# Designing a minibinder for phytanoyl-CoA dioxygenase

The target is a bacterial phytanoyl-CoA dioxygenase.

Target sequence: MESSARSFVLNKDQPIDSITEEMIVAFERDGVVMLRDAISPEWIMLAEIGLTRVLADSGVTKHQFFAGEEGEFQETVRNFDNVFEIRRLLFDSPIASIMGRFMRAENVWYYSDEFFIKTSGGNERTPWHQDTPYFPVSGHQLSSVWLSLDALCEEECLEFVVGSHRETLFDGFNPQKPGDPTSGFYNEGLPILPDIQADRDNFPIVSWDVEPGDIILSSPSTIHGGGPTHLGSQRRALAIRAYGDDVVYAERPASRPTVPLTPGLSSHLKPGDPLRSPWYPRLRPVPLAEAYGNEA

Starting minibinder: MYTLEEVKEIIEDYLEDDLEKIEVYDYGDDDDADIDVEIKGDEIKIRYGNSLFTDSLNKPYTPFNLDPGKAITIYKKD

A model of the two together, with the target as the first chain:
Amino acid sequence: MESSARSFVLNKDQPIDSITEEMIVAFERDGVVMLRDAISPEWIMLAEIGLTRVLADSGVTKHQFFAGEEGEFQETVRNFDNVFEIRRLLFDSPIASIMGRFMRAENVWYYSDEFFIKTSGGNERTPWHQDTPYFPVSGHQLSSVWLSLDALCEEECLEFVVGSHRETLFDGFNPQKPGDPTSGFYNEGLPILPDIQADRDNFPIVSWDVEPGDIILSSPSTIHGGGPTHLGSQRRALAIRAYGDDVVYAERPASRPTVPLTPGLSSHLKPGDPLRSPWYPRLRPVPLAEAYGNEA
Amino acid sequence: MYTLEEVKEIIEDYLEDDLEKIEVYDYGDDDDADIDVEIKGDEIKIRYGNSLFTDSLNKPYTPFNLDPGKAITIYKKD
């Protein structure tokens, strides 16, 4: 599968103006695009400062997989709530505007942000999955930006199955059995993901080398996974998720509650309601500063 | 080692009068992974299977979404 057919170069000084209809159509068709030179080094530096604050902040929620073991990997979630530099990145950088253009959305709301940190060799690949099964939302105007604070070779970067966002919605994998990507998360209501890793030749898989300032934009329904970390290097990545007007609160299989529990979500919304809550602030148009942006 | 209800009780005993409420969401019809909890000062750690969650009790609320059917959120008095 040709990675270049969904790879484009933006202008980091005027990224919004450099987005074309061809690029948006490619995203809609393929469920993923590489956007080279999308954001300026100042925003990458801000994200690095933000990560330093995140790792030092005792109030930030941290989740470690395989803690104390070879292959340990860490994520931090909703850093936006605690870290001013992350709020600045979301409100002030072009990222939310880029996402809005590709989603064809004038209004853009924050859904989530996560740092993913893999340290030194032996880290296994991230299992193949779609994000959508894990989110109690539905709609077409939802996307993820993935960027790296480190230069990564193609082997270490995320991999994507082109066009899979338009196909079957599969069950998620069981986080307690990450070595078996076909283990079910709900085990009902959704078909089990095929073992893509065992059958790579039959899937249109793409990946890219990545530099800081590049972004990968994907649909949450696009099947993706991660390469292993090699050679004692680290991979520090940031995922940002945002949505537009057509996204609503949705149930997942009936035998399990909607996930995850987030203040102001399930207690205030019914399935089918527009996803509107103080916990999901609007990023575009940029709100008045005191809505979420004031430094404490 | 613990059920979510036992984890709730441990946190209740630790926070005492500082606690507003704890919401537990336990809709597990699968075999549960082992759960353990450790609290030192304001730091709380919950181990669930291969996952270790770390957060702070020095917040108005502290959510733990362990898996889709299993969550515990701690609310402190203002």
């Amino acid at each position: 599968m040709e990675s270049s057919a969904r790879s484009f170069v933006l202008n980091k000084d005027q990224p919004i103006d450099s987005i074309t209809e061809e690029m948006i159509v490619a995203f809609e068709r393929d469920g993923v695009v590489m956007l080279r030179d999308a954001i300026s080094p100042e925003w990458i530096m801000l994200a690095e400062i933000g990560l330093t604050r995140v790792l030092a902040d005792s109030g930030v929620t941290k989740h470690q997989f395989f803690a104390g073991e070879e292959g340990e990997f860490q994520e931090t979630v909703r850093n936006f709530d605690n870290v001013f530099e992350i709020r600045r990145l979301l409100f002030d950088s072009p990222i939310a505007s880029i996402m809005g253009r590709f989603m064809r959305a004038e209004n853009v709301w924050y859904y989530s942000d996560e740092f993913f940190i893999k340290t030194s060799g032996g880290n296994e690949r991230t299992p193949w999955h779609q994000d959508t099964p894990y989110f109690p939302v539905s709609g077409h105007q939802l996307s993820s930006v993935w960027l790296s604070l480190d230069a990564l070779c193609e082997e270490e970067c995320l991999e994507f199955v082109v066009g899979s966002h338009r196909e079957t919605l599969f069950d998620g994998f069981n986080p307690q059995k990450p070595g078996d990507p076909t283990s079910g998360f709900y085990n009902e209501g959704l078909p089990i993901l095929p073992d893509i890793q065992a059958d790579r030749d039959n899937f249109p898989i793409v990946s890219w080398d990545v530099e800081p300032g590049d972004i990968i934009l994907s649909s949450p329904s696009t099947i993706h996974g991660g390469g292993p970390t090699h050679l004692g290097s680290q991979r520090r990545a940031l995922a940002i998720r945002a949505y537009g007007d057509d996204v609503v609160y949705a149930e997942r299989p009936a035998s399990r509650p909607t996930v995850p529990l987030t203040p102001g979500l399930s207690s205030h919304l019914k399935p089918g309601d527009p996803l509107r809550s103080p916990w999901y602030p609007r990023l575009r148009p940029v709100p008045l500063a005191e809505a979420y942006g004031n430094e404490a | 080692m613990y059920t979510l209800e036992e984890v709730k009780e441990i946190i209740e005993d630790y926070l005492e009068d500082d606690l507003e409420k704890i919401e537990v969401y336990d809709y597990g019809d699968d075999d549960d992974a082992d759960i353990d909890v450790e609290i030192k000062g304001d730091e709380i750690k919950i181990r669930y299977g291969n996952s270790l969650f770390t957060d702070s009790l020095n917040k108005p609320y502290t959510p733990f979404n362990l898996d889709p059917g299993k969550a515990i959120t701690i609310y402190k008095k203002d």

Every structure and binding effect described here is predicted by computation, not measured.

## The binder's loops and pairing strand

Could changing the binder's Asp30 to Thr and Lys59 to Arg tighten its modelled hold on the target?

Prediction: No, the hold is looser. Neither residue at binder position 30 makes steady contact. Arg59 keeps the hydrogen bond to the backbone of target Gly59 and adds one to target Thr61, but loses lysine's packing against that glycine. The starting design remains the running best.

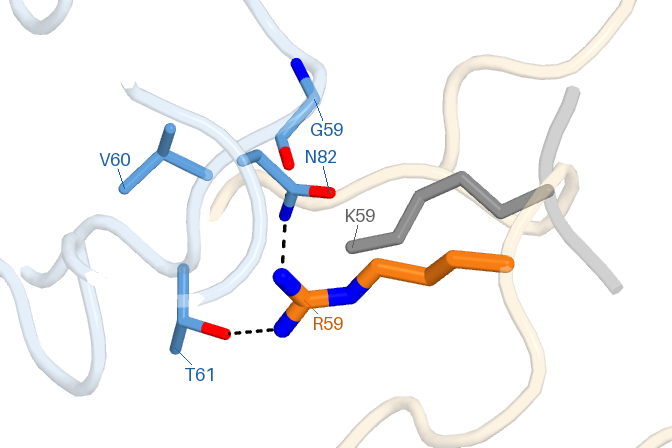
Lys59 to Arg near target Gly59 and Thr61, with the old side chain gray, the new one orange and target residues blue. These views use one predicted model apiece and draw its polar contacts as dashes; the text follows the consensus of the predictions, so the two can differ.

Is predicted binding diminished in the mutant with Asn50 to Leu and Thr54 to Gln?

Prediction: Yes, greatly diminished. Binder Asn50 and Thr54 pair through their backbones with target Phe66 and Lys62. The mutant cannot be placed reliably on the target, so neither replacement can be singled out, and both are dropped.

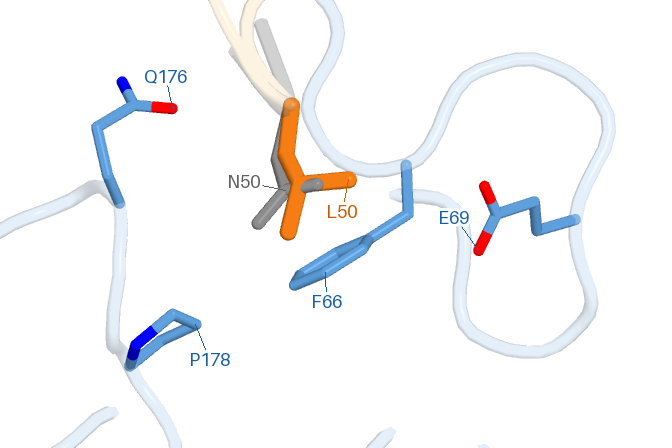
Asn50 to Leu, laid onto the earlier pose, near target Phe66 and Gln176.

If we change Asp55 to Ser and Pro63 to Leu, do we lose predicted affinity?

Prediction: No, we gain it. Binder Ser55 keeps aspartate's hydrogen bond and packing with target Thr61, while Leu63 reaches target Pro263, where the binder's proline had no lasting contact. Binder Ser56 also forms a backbone bond with target Ser58. Added nonpolar contact and longer strand pairing may both help. This mutant becomes the running best.

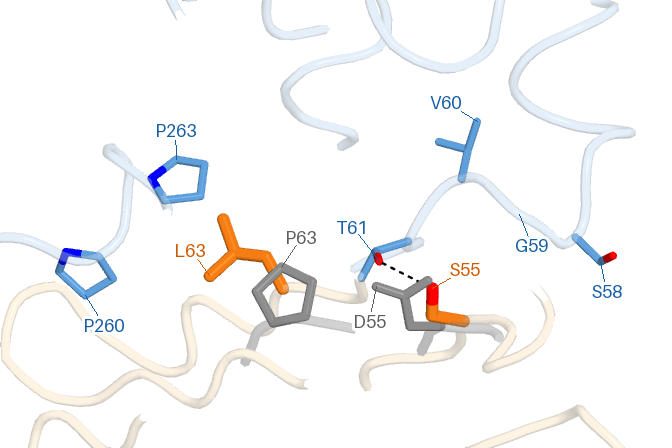
Asp55 to Ser and Pro63 to Leu, with target Ser58, Thr61 and Pro263.

## Side chains across the binder's sheet

How would you characterise the computed effect of Tyr25 to Gly and Ala71 to Val on binding?

Prediction: Neutral; binding is about the same. Removing the binder's tyrosine costs a hydrogen bond to target Ser266, and Val71, like the alanine, stays out of steady contact. That bond seems dispensable, though a new one from binder Asp30 to target Asn174 may compensate. The running best stands.

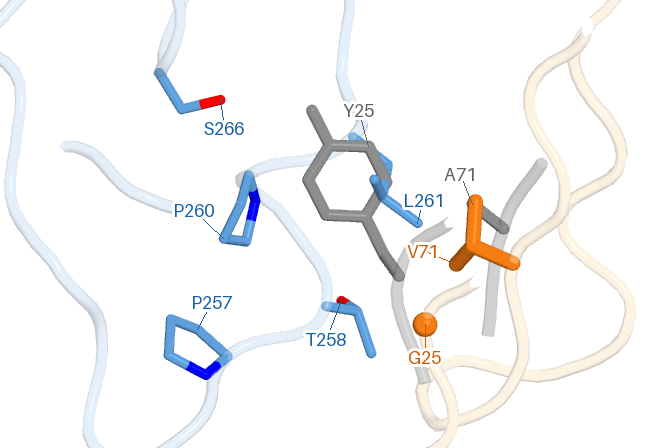
Tyr25 to Gly and Ala71 to Val, with target Pro257, Leu261 and Ser266.

Could Leu52 to Ile and Pro68 to Ala give a tighter modelled hold?

Prediction: No, the hold stays similar. Binder Ile52 preserves the backbone bond to target Gln64 and touches target Ala67. Binder Ala68 still meets target Phe185 but gives up proline's contacts with target Tyr134 and Pro175, which therefore look nonessential. Neither replacement is kept.

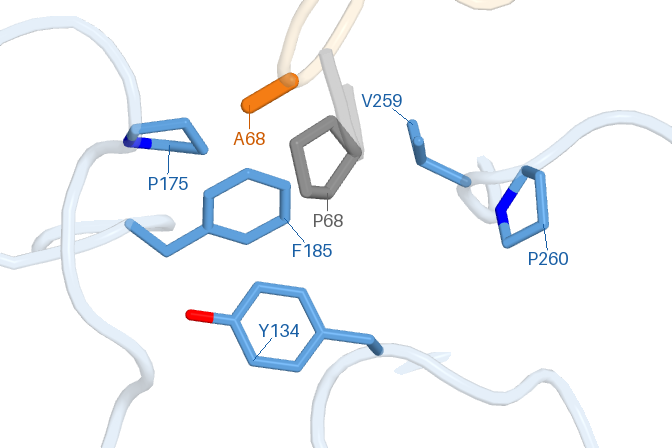
Pro68 to Ala beside target Tyr134, Pro175 and Phe185.

Do Tyr48 to Met and Leu52 to Gly diminish predicted binding?

Prediction: Yes, it is diminished. The binder's Tyr48 ring lies against target Gln176, which methionine only grazes. Binder Gly52 retains the backbone bond to target Gln64, but glycine's flexibility tends to destabilise strands. Either could explain the loss, and both are discarded.

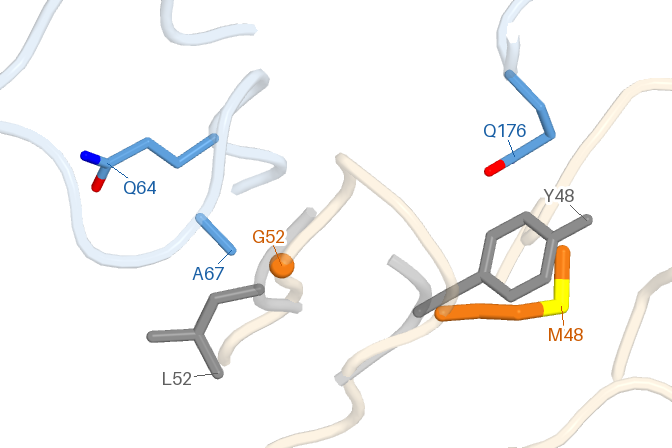
Tyr48 to Met and Leu52 to Gly, with target Gln64, Ala67 and Gln176.

If we change Thr54 to Ala and Tyr61 to Arg, does computed affinity fall?

Prediction: Yes, it falls sharply. Binder Ala54 still pairs with target Lys62, though alanine suits strands less than threonine does. Binder Tyr61 hydrogen-bonds to target Arg78 and Asp81 and rests against target Pro263 and Trp279; arginine keeps only the tryptophan contact. Losing the ring and its hydroxyl is a plausible cause, but is not tested alone. The running best is unchanged.

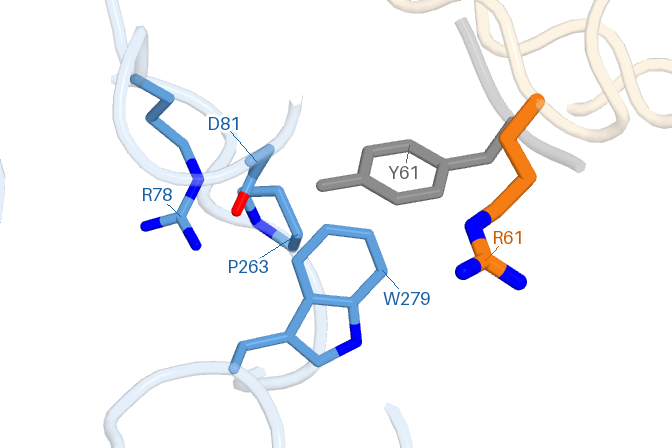
Tyr61 to Arg among target Arg78, Asp81, Pro263 and Trp279.

What is the predicted effect of Leu63 to Met and Asn65 to Phe on binding?

Prediction: Neutral; binding hardly changes. Binder Met63 covers target Pro263 as leucine does. Binder Phe65 settles against target Pro260 and Leu261, which asparagine only brushes, but contacts with target Pro175 and Gly264 disappear, perhaps cancelling the benefit. The mutant is set aside.

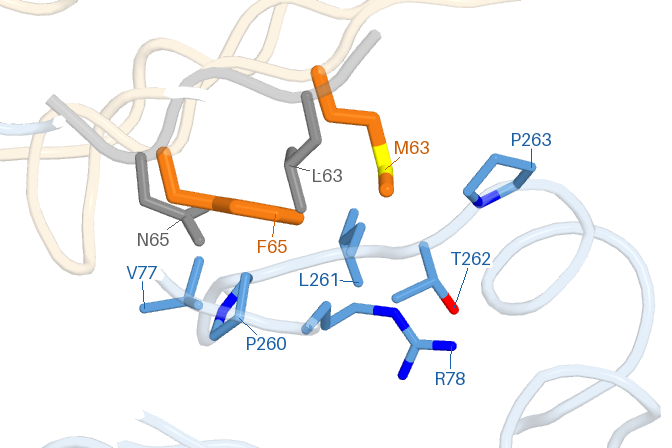
Leu63 to Met and Asn65 to Phe, with target Pro260, Leu261 and Pro263.

## The loop facing target Phe185

Could Pro68 to Gly and Gly69 to Asn tighten the modelled hold?

Prediction: Yes, the hold is tighter. Binder Gly68 surrenders most of proline's packing, but Asn69 lies against target Phe185 and Tyr186 and hydrogen-bonds to target Arg256, whereas Gly69 only skims the phenylalanine. Binder Tyr25 also trades its bond with target Ser266 for one to the backbone of target Pro257. Glycine's flexibility may help position the neighbouring amide. Both replacements join the running best.

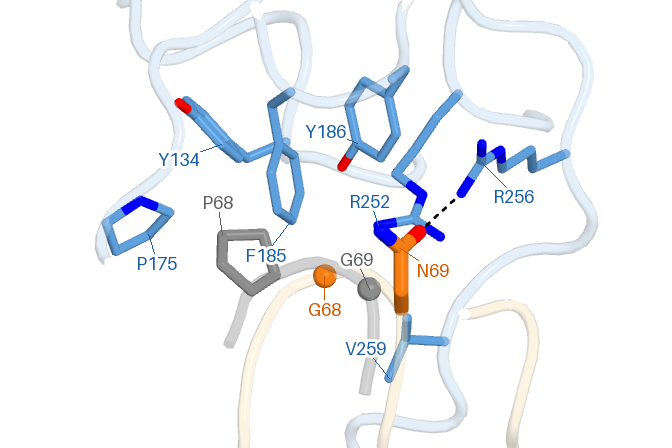
Pro68 to Gly and Gly69 to Asn, with target Phe185, Tyr186 and Arg256.

## The strand along target Thr61 to Phe66

Is predicted binding diminished by Asn50 to Phe and Ser55 to Asp?

Prediction: Yes, severely. Binder Phe50 keeps the pairing with target Phe66 and adds contact with target Phe65, but a backbone hydrogen bond to target Gln176 is lost. Binder Asp55 engages target Thr61 as serine does. Together with the earlier leucine mutant, this suggests that position 50 dislikes large hydrophobic residues, although neither mutant isolates it. Both replacements are rejected.

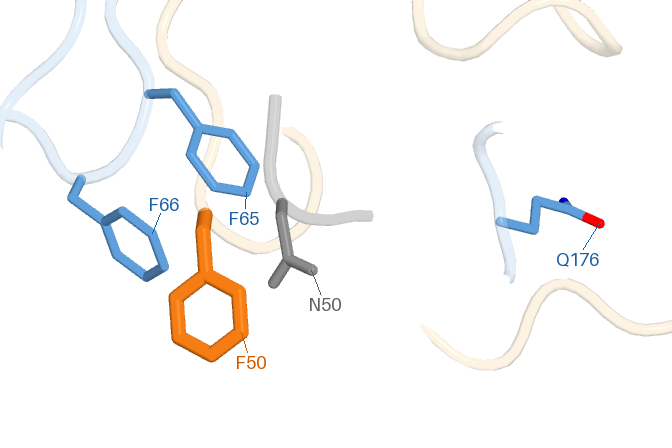
Asn50 to Phe beside target Phe65, Phe66 and Gln176.

If we change Ser51 to Asn and Leu63 to Gln, do we lose computed affinity?

Prediction: Yes, affinity falls. Binder Ser51 hydrogen-bonds to both target His63 and Gln176, and the longer asparagine keeps only the histidine. Binder Gln63 retains leucine's contact with target Leu261 and adds target Pro263, but brings a polar amide to a nonpolar patch. Either may contribute, and neither is kept.

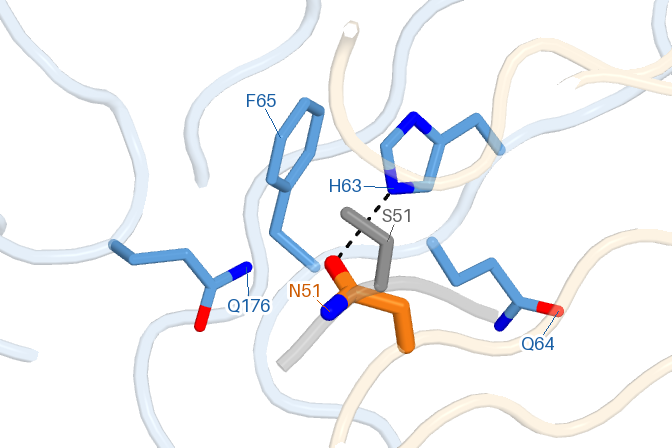
Ser51 to Asn near target His63 and Gln176.

How would you describe the modelled effect of Thr54 to Asp and Tyr75 to Phe?

Prediction: Unfavourable; binding suffers. Binder Asp54 still pairs with target Lys62, and Phe75 meets target Pro263 as tyrosine does. These contacts do not explain the decline, though aspartate's poor fit in strands might. The running best stays.

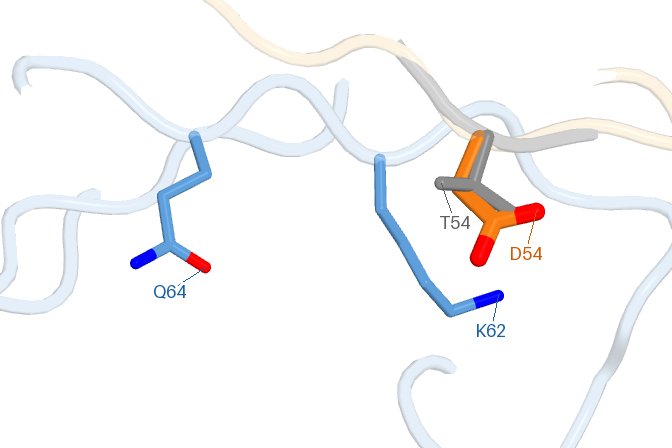
Thr54 to Asp near target Lys62 and Gln64.

Could Ser51 to Asn and Phe53 to Tyr give a tighter predicted hold?

Prediction: No, a looser one. Binder Tyr53 adds a hydrogen bond to the existing ring contact with target His63, but Asn51 again loses target Gln176. The repeated loss suggests that serine's short hydroxyl side chain fits this spot better. The mutant is dropped.

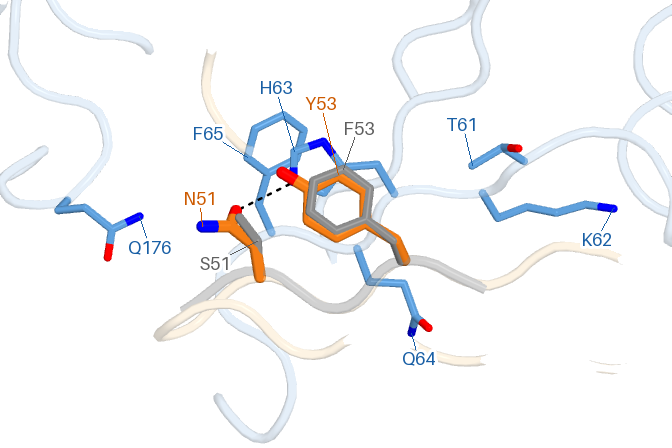
Ser51 to Asn and Phe53 to Tyr, with target His63 and Gln176.

## Around target Pro257 to Pro263

Is computed binding diminished in the mutant with Ser55 to Ala and Tyr61 to Glu?

Prediction: Yes, it is diminished. Binder Ala55 still touches target Thr61 but has no hydroxyl to bond with it. Binder Glu61 keeps contact with target Pro263 and exchanges the bond to target Asp81 for contacts with target Gly264, Ser267 and Trp279. The binder shifts, possibly in part because the two acids repel. Neither replacement is retained.

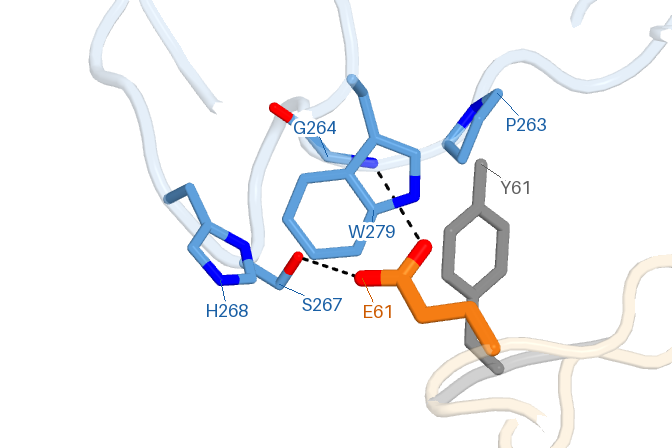
Tyr61 to Glu, with the old binder laid onto the new pose, near target Pro263, Gly264, Ser267 and Trp279.

If we change Tyr25 to His and Asp67 to Glu, do we lose predicted affinity?

Prediction: Yes, affinity drops. Binder Tyr25 now bonds to the backbone of target Pro257 and lies against that proline and target Val259; the shorter histidine merely brushes target Leu261. Binder Glu67 leaves target Phe185 for Pro175 and Gln176. Since the earlier glycine mutant tolerated losing Tyr25, either the ring matters more with the altered loop or Glu67 is responsible. The running best remains.

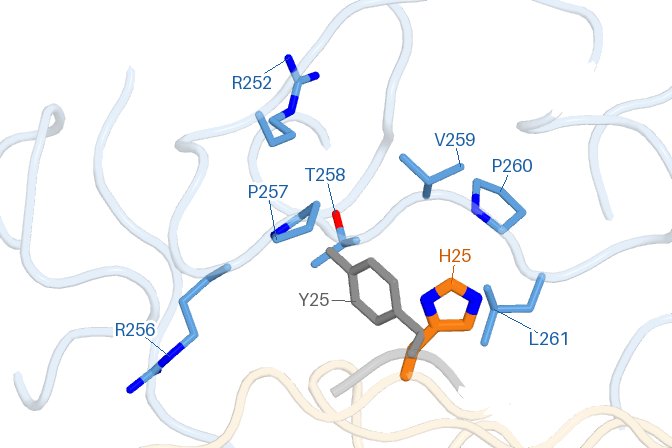
Tyr25 to His near target Pro257, Val259 and Leu261.

What do Phe64 to Lys and Asn65 to Ile do to modelled binding?

Prediction: The effect is strongly unfavourable. Binder Phe64 rests against target Thr61, which lysine scarcely reaches, and Ile65 loses asparagine's light contact with target Val259 and Leu261. The binder shifts, and its Ser56 unpairs from target Ser58. The lost ring may have braced the strand pairing, though its role is not isolated. Both replacements are discarded.

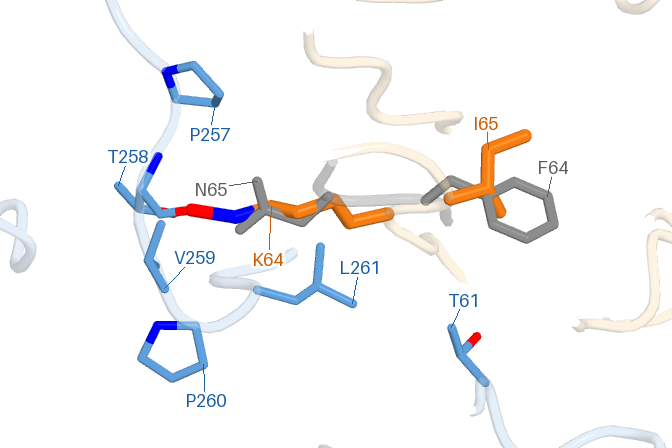
Phe64 to Lys and Asn65 to Ile, with target Thr61, Val259 and Leu261.

## The complete interface

The best design overall carries Asp55 to Ser, Pro63 to Leu, Pro68 to Gly and Gly69 to Asn. It is predicted to bind far better than the start, with a confidently modelled interface.

Final minibinder: MYTLEEVKEIIEDYLEDDLEKIEVYDYGDDDDADIDVEIKGDEIKIRYGNSLFTSSLNKPYTLFNLDGNKAITIYKKD

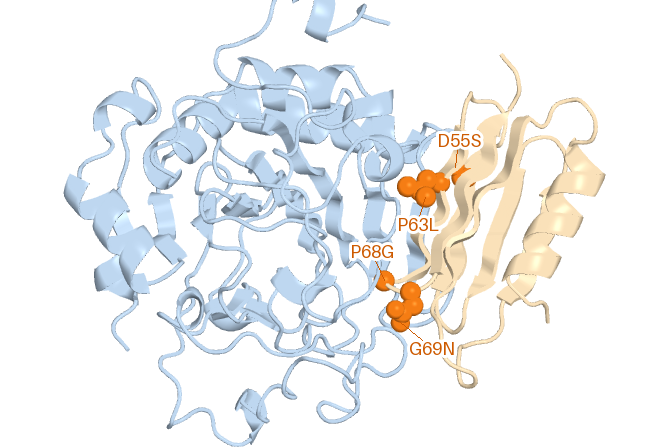
The final complex, with the target pale blue, the binder pale orange and side chains that differ from the start as orange spheres.

The predictions favor a binder whose residues 50 to 56 pair, backbone to backbone, with the target stretch from Phe66 to Ser58. Along it they favor compact polar side chains: binder Asn50 beside target Phe66, Ser51 bridging target His63 and Gln176, strand-friendly Thr54, and Ser55 bonded to target Thr61.

Around this strand, the favored designs keep aromatic rings: binder Tyr48 on target Gln176, Phe53 on target His63, Phe64 on target Thr61, Tyr25 on target Pro257, and Tyr61 between target Asp81 and Pro263. Binder position 63 suits leucine or methionine near target Leu261 and Pro263, and the Gly68–Asn69 loop engages target Phe185, Tyr186 and Arg256.

Because replacements come in pairs, individual preferences remain inferences. With that caution, the predictions favor avoiding large hydrophobic residues at binder position 50, asparagine at 51, glycine at 52, departures from threonine at 54, and charged residues in place of the rings at 61 and 64.